# Pairing a minibinder with a strand of a putative nickel-responsive regulator

The surface covered by the binder centred on an exposed β-strand of the target, a putative nickel-responsive regulator from an unclassified Candidatus Bathyarchaeota archaeon. The strand offered backbone groups for hydrogen bonding and a run of hydrophobic and histidine side chains, with a helix before it and an acidic turn after it. The binder, a minibinder of 89 residues, laid its first strand alongside and brought its second helix over the adjoining side chains.

Target sequence: MTVISVSLTPELLERLDEFVARSGYSSRSEALRLAVRDSLAQYSLQGRQRGSVMATVTIISATRQSESHAGVMDLRNGFESLIFSNMHIHIEEGYCIEIFLVKGEAEKIMFFISRAKAVHGVREVNYTLTPLDQ

Starting binder: GEDKYVRISILVTKEQAKAADRVIAEFKGRGLSIEAYLRPAKGNPNLVRLHILITPEDDDDDDDDDEEFLISAGIPLWRLLNALIRRDQ

Predicted structure:
Amino acid sequence: MTVISVSLTPELLERLDEFVARSGYSSRSEALRLAVRDSLAQYSLQGRQRGSVMATVTIISATRQSESHAGVMDLRNGFESLIFSNMHIHIEEGYCIEIFLVKGEAEKIMFFISRAKAVHGVREVNYTLTPLDQ
Amino acid sequence: GEDKYVRISILVTKEQAKAADRVIAEFKGRGLSIEAYLRPAKGNPNLVRLHILITPEDDDDDDDDDEEFLISAGIPLWRLLNALIRRDQ
């Protein structure tokens, strides 16, 4: 058994402790172990996708966050051949939303998603995957 | 300052692009400016990339109307989506 230390925000730690208490887990470690295992299983299944895949990727950022806007532009320009459709919603105060519909080989789509998740300054990135091969 | 807008890019057939023109014309003069243009789609001669930009036509009611703009733009977007991917007939 290897022991590691992790840093959590005070808010996240409080929510984790409440979850542990209400859910009947024996410890923080038990809850975290399950969460990590589930995340890795999800990632492993996605990494085994083959053939054509379609994905929806939504990126939300603050309207004035220039770093995220530049990153989204780079993403769009660098992956143009994968992009079936994209929609950009720009509101003067509050937020920008970019929605990508991408289609292609699974490896390329997973790379696109990784790059989207790595865009600096974004508030939120969500995605779904749909295999298109039978 | 940072004018509000919705920009869409979608890969469509030339026939679907013509259907989109009709939807766009239907919303002309509803407090929205809708611009559209086509770009070639690389590697597929049967497809074009339709670009659409939706902005407020009149900005007298500026910052307080973000929700109103989004709702107003949603109607032509919904109609456009239905025209482009409709297969109910």
């Amino acid at each position: 058994m290897t022991v590691i230390s992790v840093s959590l925000t005070p808010e996240l730690l409080e929510r984790l402790d409440e979850f542990v208490a209400r859910s009947g887990y024996s410890s923080r470690s038990e809850a975290l172990r399950l969460a990590v295992r589930d995340s890795l299983a999800q990632y492993s299944l996605q990494g085994r996708q083959r053939g054509s895949v379609m994905a929806t990727v939504t990126i939300i950022s603050a309207t004035r966050q220039s770093e995220s806007h530049a990153g989204v532009m780079d993403l769009r320009n660098g992956f143009e051949s994968l992009i079936f459709s994209n929609m950009h919603i720009h509101i003067e105060e509050g937020y920008c939303i970019e929605i990508f519909l991408v289609k292609g080989e699974a490896e390329k789509i997973m790379f696109f998603i990784s790059r989207a998740k790595a865009v600096h300054g974004v508030r939120e990135v969500n995605y779904t995957l749909t295999p298109l091969d039978q | 300052g940072e004018d509000k807008y919705v920009r869409i890019s979608i890969l469509v057939t030339k026939e679907q692009a013509k259907a989109a023109d009709r939807v766009i014309a239907e919303f002309k003069g509803r407090g929205l400016s809708i611009e559209a243009y086509l770009r070639p789609a690389k590697g597929n001669p049967n497809l074009v990339r339709l670009h659409i930009l939706i902005t407020p036509e009149d900005d007298d009611d500026d910052d307080d109307d973000d929700e109103e703009f989004l709702i107003s733009a949603g109607i032509p977007l919904w109609r456009l989506l239905n025209a482009l991917i409709r297969r109910d007939q």

All structures and outcomes were computed, not measured, with the effect of each replacement judged from how a predictive model rated the interface. In each round a script altered the binder and the variant was compared with the reference, the best design up to that point.

## The first strand and the loop leading into it

Round 1 made E2->R in the binder's N-terminal loop, where the glutamate had only grazed target E92. Predicted binding was essentially unchanged, and the starting design remained the reference. R2 formed a backbone hydrogen bond to target H90, but a contact from so near the chain end was probably too mobile to count for much.

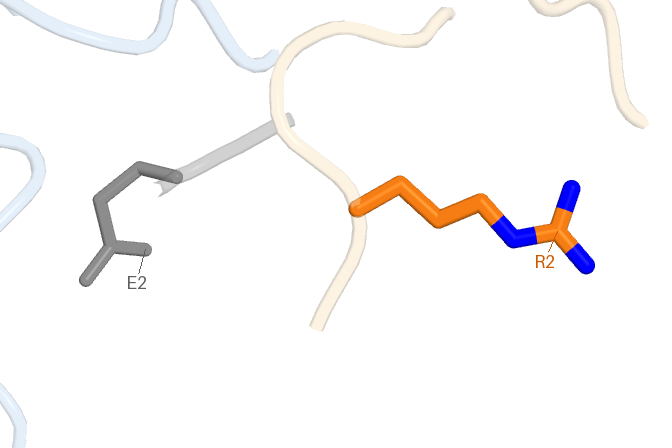
E2->R with the old binder laid onto the new pose and no target residue near enough to draw; close-ups show old side chains in gray, new ones in orange and target residues in blue. Dashes in these pictures mark polar contacts in a single prediction; a bond that most other predictions lack is treated as absent in the text.

Round 2 combined E2->R + K4->V + D21->A. E2 had brushed target E92, K4 had rested on target I91, and D21, in the first helix, had no lasting contact. Predicted affinity stayed about level, so none was kept. R2 and V4 only skimmed target E92 and H90, respectively, A21 stayed clear, and binder L70 came off target I91. Some packing around I91 could apparently be spared.

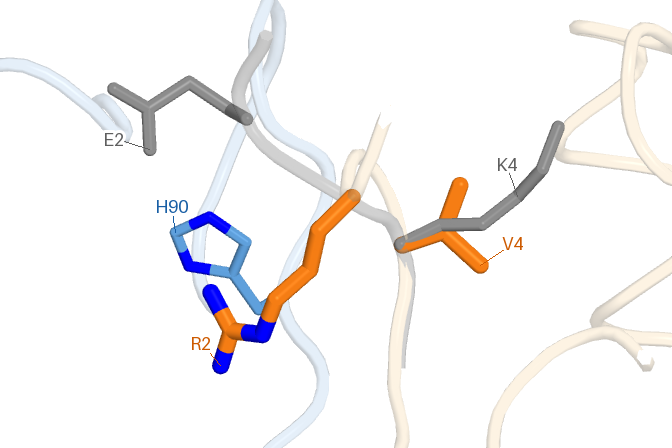
E2->R and K4->V near target H90, with the old binder laid onto the new pose.

In round 3, Y5->F + L70->E + L77->F reached both the strand and the second helix. Y5 had lain against target H88 and H90 and paired its backbone with H90, L70 had covered target I91, and L77 had just reached target M87. The result was a predicted loss, and the set was dropped. The model could not place this binder with confidence. A carboxylate facing an isoleucine was a plausible cause, though the three replacements could not be separated.

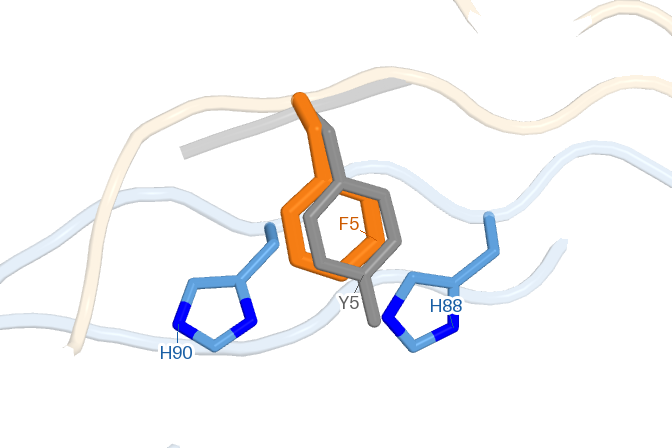
Y5->F beside target H88 and H90.

## The second helix over the target's sheet

Round 4 tried L77->W alone, at the helix position where leucine had made only marginal contact with target M87. Predicted affinity was higher, and this variant became the reference. W77 packed against target M87 and I99 and hydrogen-bonded to target S85. Elsewhere on the helix, L70 gained contact with target I89 and I85 with target F84. The indole probably filled space that leucine had left empty, while its NH offered a donor to the serine.

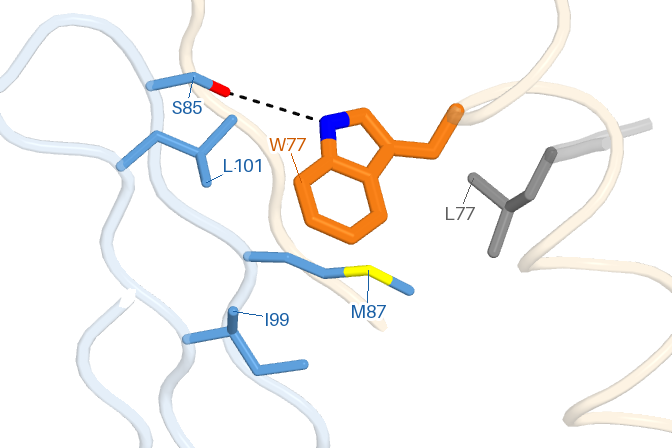
L77->W among target S85, M87, I99 and L101.

Further along the helix, round 5 made I85->M, where the isoleucine had leaned on target F84. Predicted binding hardly moved, and I85 was retained. Methionine kept the F84 contact and also reached target M54, which suggested that either hydrophobic side chain would serve here.

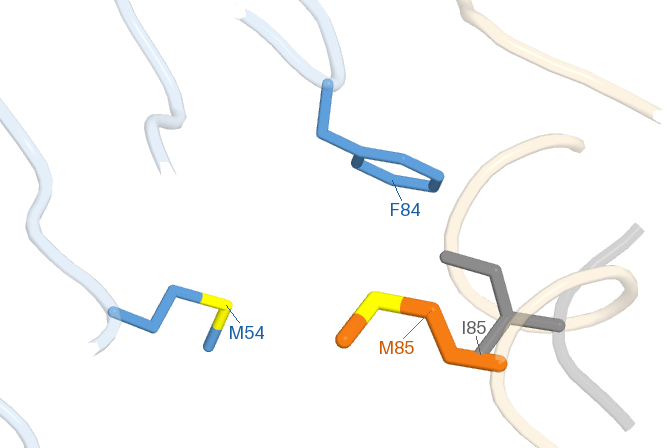
I85->M next to target M54 and F84.

Round 6 introduced G74->T, a helical turn before W77, where glycine had scarcely met target M87. This brought a predicted gain, and T74 joined W77 in the reference. The threonine packed on target M87 and I89, and W77 extended its contacts to target N86 and L101. A small side chain may have closed a gap between helix and sheet and helped to seat the tryptophan.

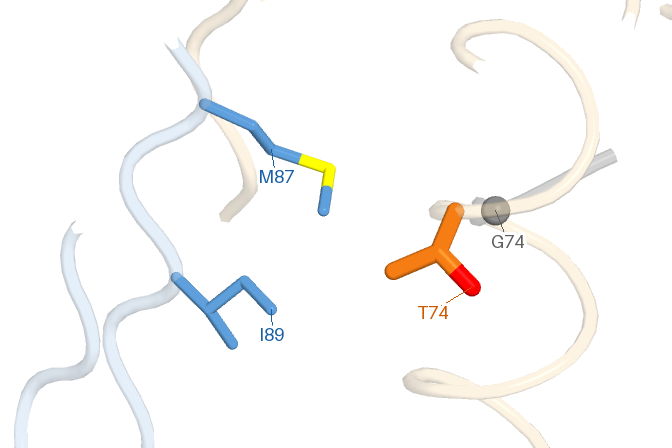
G74->T facing target M87 and I89.

## The paired strands and their flanks

Round 7 applied E2->R to this reference, in which E2 had no persistent contact with the target. There was no appreciable change in predicted affinity, and it was not adopted. R2 grazed target E92 and binder D3 gained a backbone hydrogen bond with that residue, again a rearrangement of the terminus with little consequence.

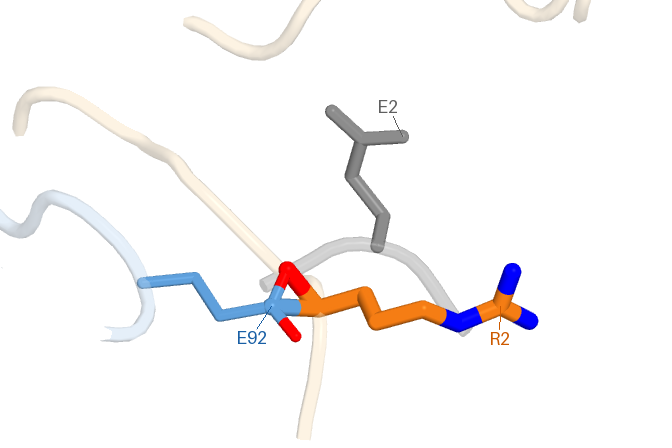
E2->R near target E92, with the old binder laid onto the new pose.

Round 8 brought together R7->D + I8->L + L81->V. In the strand, R7 had paired its backbone with target H88 and I8 had packed on target M87, while L81 in the helix had covered target F84 and L101. Predicted binding was reduced, and the reference stood. D7 and L8 preserved the strand contacts, but V81 no longer held a contact with the target. T74 also left target I89, and W77 left target N86. Shortening residue 81 may have loosened the helix, although aspartate's poor fit to β-strands could have contributed.

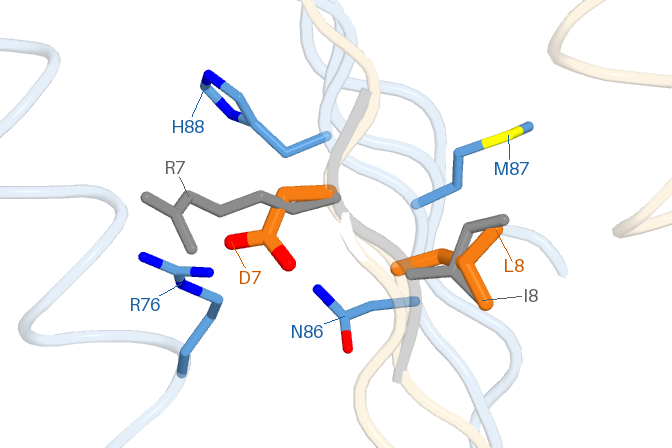
R7->D and I8->L with target R76, N86, M87 and H88.

Round 9 tested D3->Y + R7->S + R49->N. D3 had sat near the like-charged target E92, and R7 had paired with target H88. R49, from the binder's third strand, had hydrogen-bonded to the backbone of target E80 and I83 and formed a salt bridge with E80. The predicted loss was large, and all three were discarded. No reliable pose emerged. Asparagine has neither the reach nor the charge of arginine, which made position 49 a reasonable, though unproven, suspect.

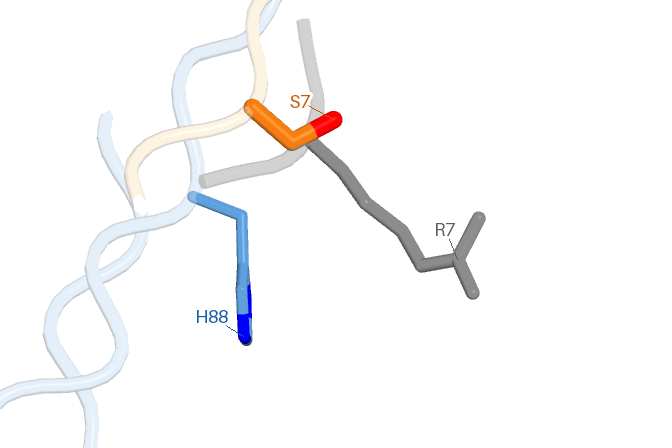
R7->S opposite target H88.

In round 10, D66->I replaced a helix aspartate that had lain against target I91. Predicted affinity was much the same, so D66 stayed. I66 also packed on I91, while T74 lost its contact with target I89. Making this position hydrophobic seemed to offer no net benefit.

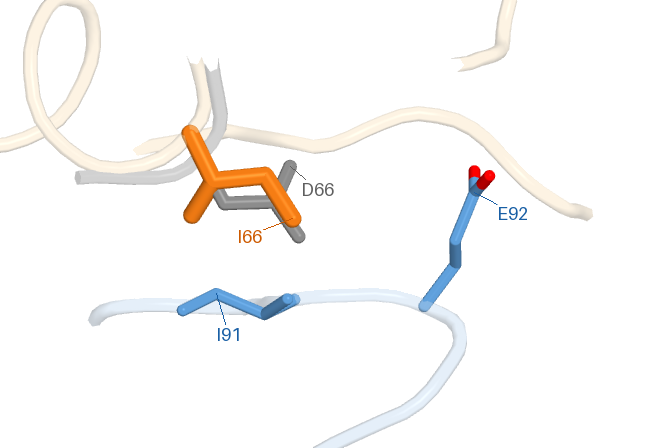
D66->I beside target I91 and E92.

Round 11 made Y5->S + R49->Y + L70->F. Y5 had engaged target H88 and H90, R49 had bound target E80 and I83, and L70 had packed on target I89. Predicted binding was sharply reduced, and the variant was set aside. Its placement on the target was too uncertain to read contacts from. Removing the ring at 5, removing the charge at 49 or crowding position 70 could each have been responsible, and each position had now figured in two sets with a predicted loss.

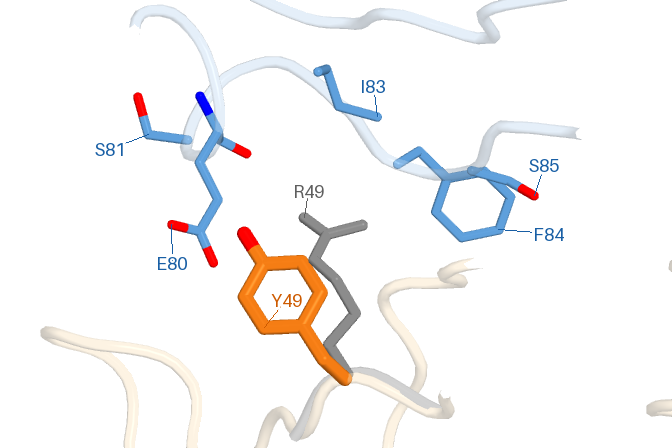
R49->Y with target E80, S81, I83, F84 and S85, the variant laid onto the earlier design's pose.

Round 12 combined D3->R + I10->V + P76->L. D3 had been close to the acidic target E92, I10 had packed on target F84 and S85, and P76, in the second helix, had no steady partner on the target. Predicted affinity was much higher, and all three passed into the new reference. R3 lightly touched target H90 and E92, and binder K4 gained a backbone hydrogen bond to E92. V10 kept the S85 contact, L76 made none, and T74 ceased to pack on target M87 and I89.

These contacts did not readily explain so large a change. Relief of charge repulsion at position 3 and removal of a helix-distorting proline were both plausible contributions, but no replacement was tested alone.

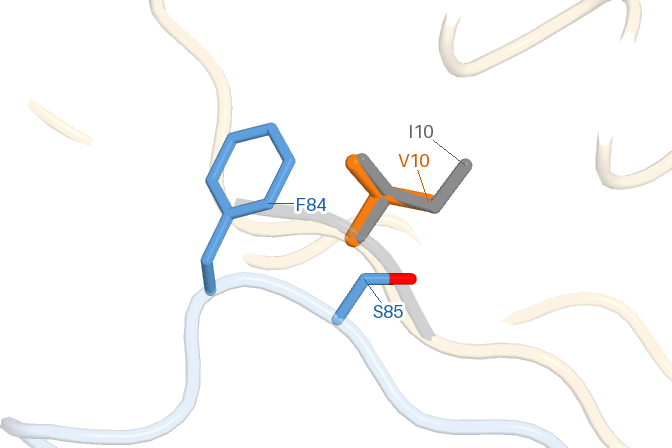
I10->V beside target F84 and S85.

## Strand side chains and the helix face

Round 13 reversed a charge with R7->E, where the arginine had paired its backbone with target H88. Predicted binding was about the same, and R7 was kept. E7 made the same pairing, so this position appeared to work through its main chain. Loss of the positive charge at 7 therefore seemed an unlikely explanation for rounds 8 and 9.

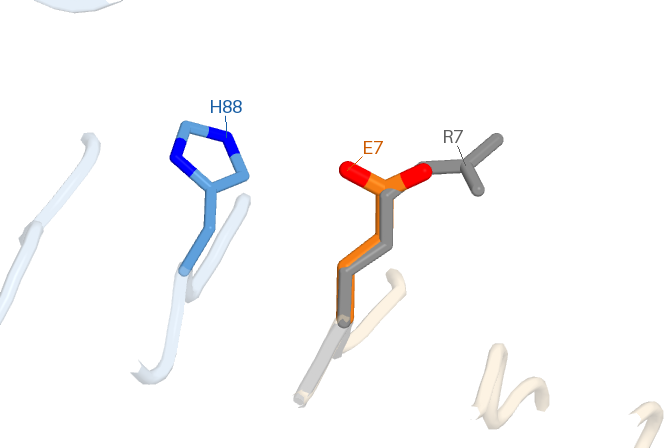
R7->E opposite target H88.

Round 14 made W77->F. The tryptophan had hydrogen-bonded to target S85 and packed against target N86, M87, I99 and L101. Predicted affinity was lower, and W77 remained. F77 retained only the M87 contact, although V10 picked up target F84. An aromatic ring alone was apparently insufficient: phenylalanine, like the original leucine, lacks both the span and the donor group of the indole.

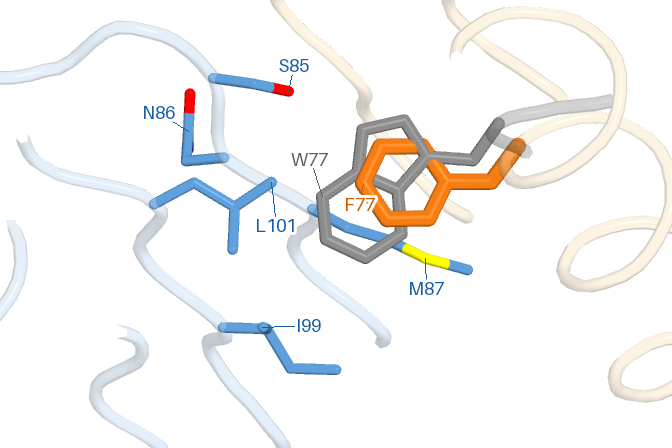
W77->F among target S85, N86, M87, I99 and L101.

Next came S9->P + D66->N + T74->I in round 15. S9 had paired its backbone with target N86 and made further hydrogen bonds to N86 and S85, whereas D66 and T74 by then only brushed target I91 and M87, respectively. A large predicted loss followed, and nothing was carried forward.

P9 merely rested against N86. Along the same strand, V10 lost target S85 and L11 lost its backbone pairing with target F84, while K4 let go of target E92. N66 still grazed I91, and new packing of I74, W77 and I85 on target M87, S85 and F84 did not compensate. Proline has no amide hydrogen and distorts strands, making it the likeliest cause, though it was not isolated.

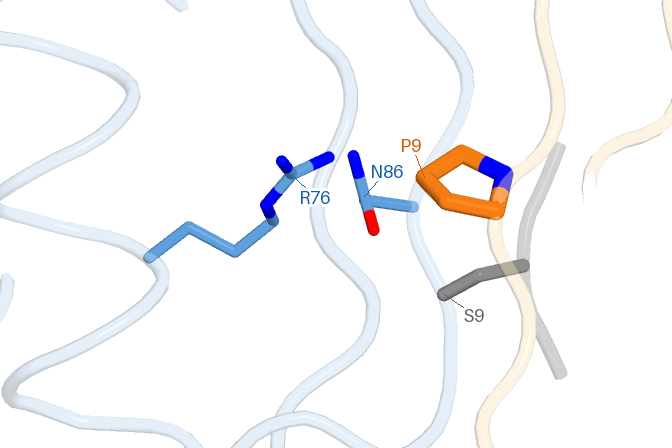
S9->P near target R76 and N86.

Round 16 tried R7->M + V10->S + L70->A. R7 had paired with target H88, V10 had packed on target S85, and L70 had spanned target I89 and I91. Predicted binding was effectively unchanged, leaving the reference in place. M7 kept the pairing, S10 hydrogen-bonded to S85 and A70 still met I89. S9 lost one hydrogen bond to target N86, while D66, T74 and W77 gained packing on target I91, M87 and S85. Neighbouring residues may have made up for the smaller side chains.

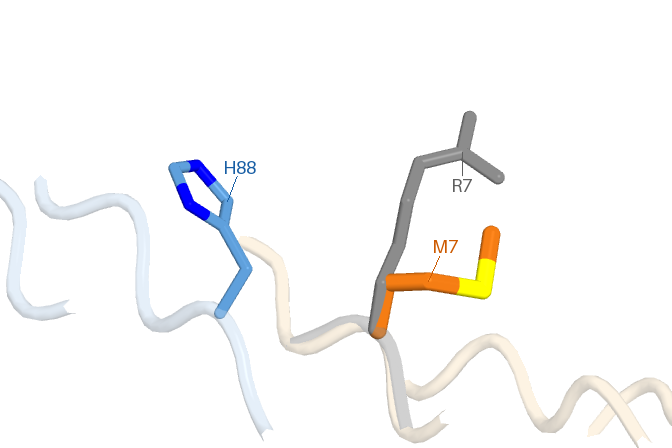
R7->M opposite target H88.

## The first helix and the N-terminal loop

Round 17 placed A19->P in the first helix, where alanine had no regular contact with the target. It made no real difference to predicted affinity and was not retained. P19 also stayed off the target. Distance from the interface probably explained the tolerance, which did not establish that the proline was harmless to folding.

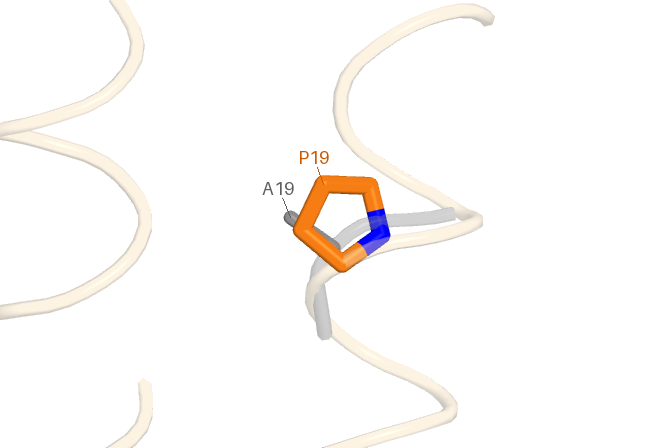
A19->P, with no target residue close enough to be drawn.

Round 18 returned to E2->R, with E2 now lightly touching target H90 and E92. Predicted binding held steady, as did the reference. R2 grazed E92, and the backbone hydrogen bond to E92 passed from binder K4 to R3, apparently an even trade.

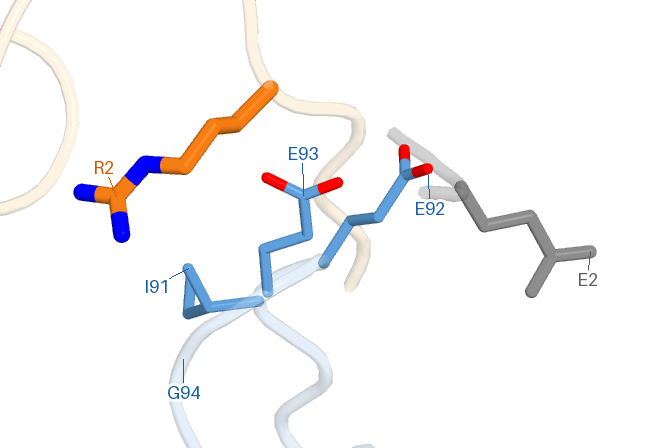
E2->R near target I91, E92, E93 and G94, with the old binder laid onto the new pose.

Round 19 made E2->K + V10->L + D61->E. E2 had skimmed target H90 and E92, V10 had packed on target S85, and the loop residue D61 had lain near the like-charged target E92. The outcome was neither a predicted gain nor a loss, and the set was not kept. K2 brushed target E92 and E93, L10 brushed target F84 and S85, and E61 had no stable contact. R3 again took over hydrogen bonding to E92 from K4, and L70 left target I91. These peripheral shifts seemed to matter little.

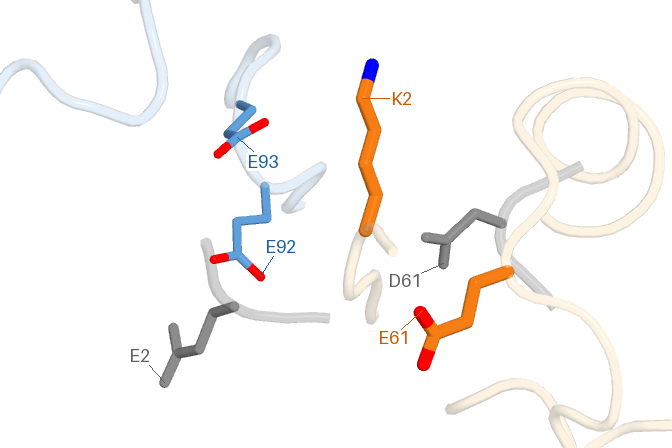
E2->K and D61->E near target E92 and E93, with the old binder laid onto the new pose.

## The interface as a whole

The best design was the reference from round 12, carrying D3->R + I10->V + G74->T + P76->L + L77->W. Its interface was confidently modelled, and its predicted affinity was much higher than at the start.

Final binder: GERKYVRISVLVTKEQAKAADRVIAEFKGRGLSIEAYLRPAKGNPNLVRLHILITPEDDDDDDDDDEEFLISATILWWRLLNALIRRDQ

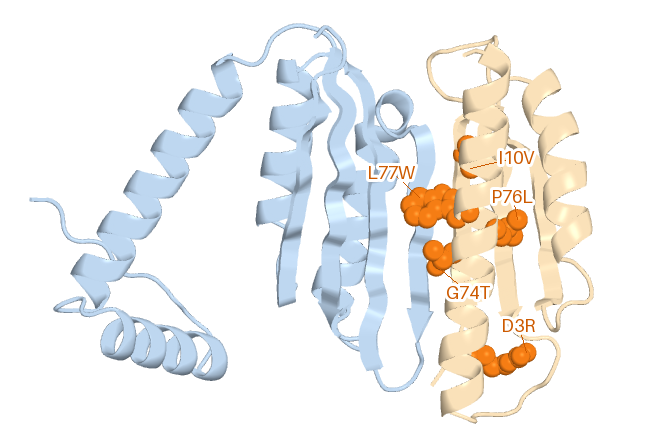
The final complex, with the target in pale blue, the binder in pale orange and side chains that differ from the start as orange spheres.

The predictions favored an unbroken binder strand, with positions 5, 7, 9 and 11 pairing with target H90, H88, N86 and F84. Binder Y5 lay against the two histidines, V6 and I8 supplied hydrophobic packing on target M87, and S9 added hydrogen bonding to N86. Positions 7 and 10 accepted varied side chains, and position 2 offered no advantage for a positive charge.

On the second helix, the clearest preference was for tryptophan at 77, large enough to reach target M87, I99 and L101 while hydrogen-bonding to S85. Threonine was favored over glycine at 74, although its packing did not persist. Evidence from combined replacements also supported leucine at 81 over target F84 and L101, leucine or alanine at 70 over target I89, and arginine at 49 beside target E80, which binder K42 also engaged in the final model. The largest predicted gain came with arginine at 3, valine at 10 and leucine at 76 together.

The predictions argued directly against the smaller leucine or phenylalanine at 77. Less directly, they argued against proline within the paired strand, a shorter side chain at 81, an acidic or bulky aromatic residue at 70, and giving up Y5 or R49.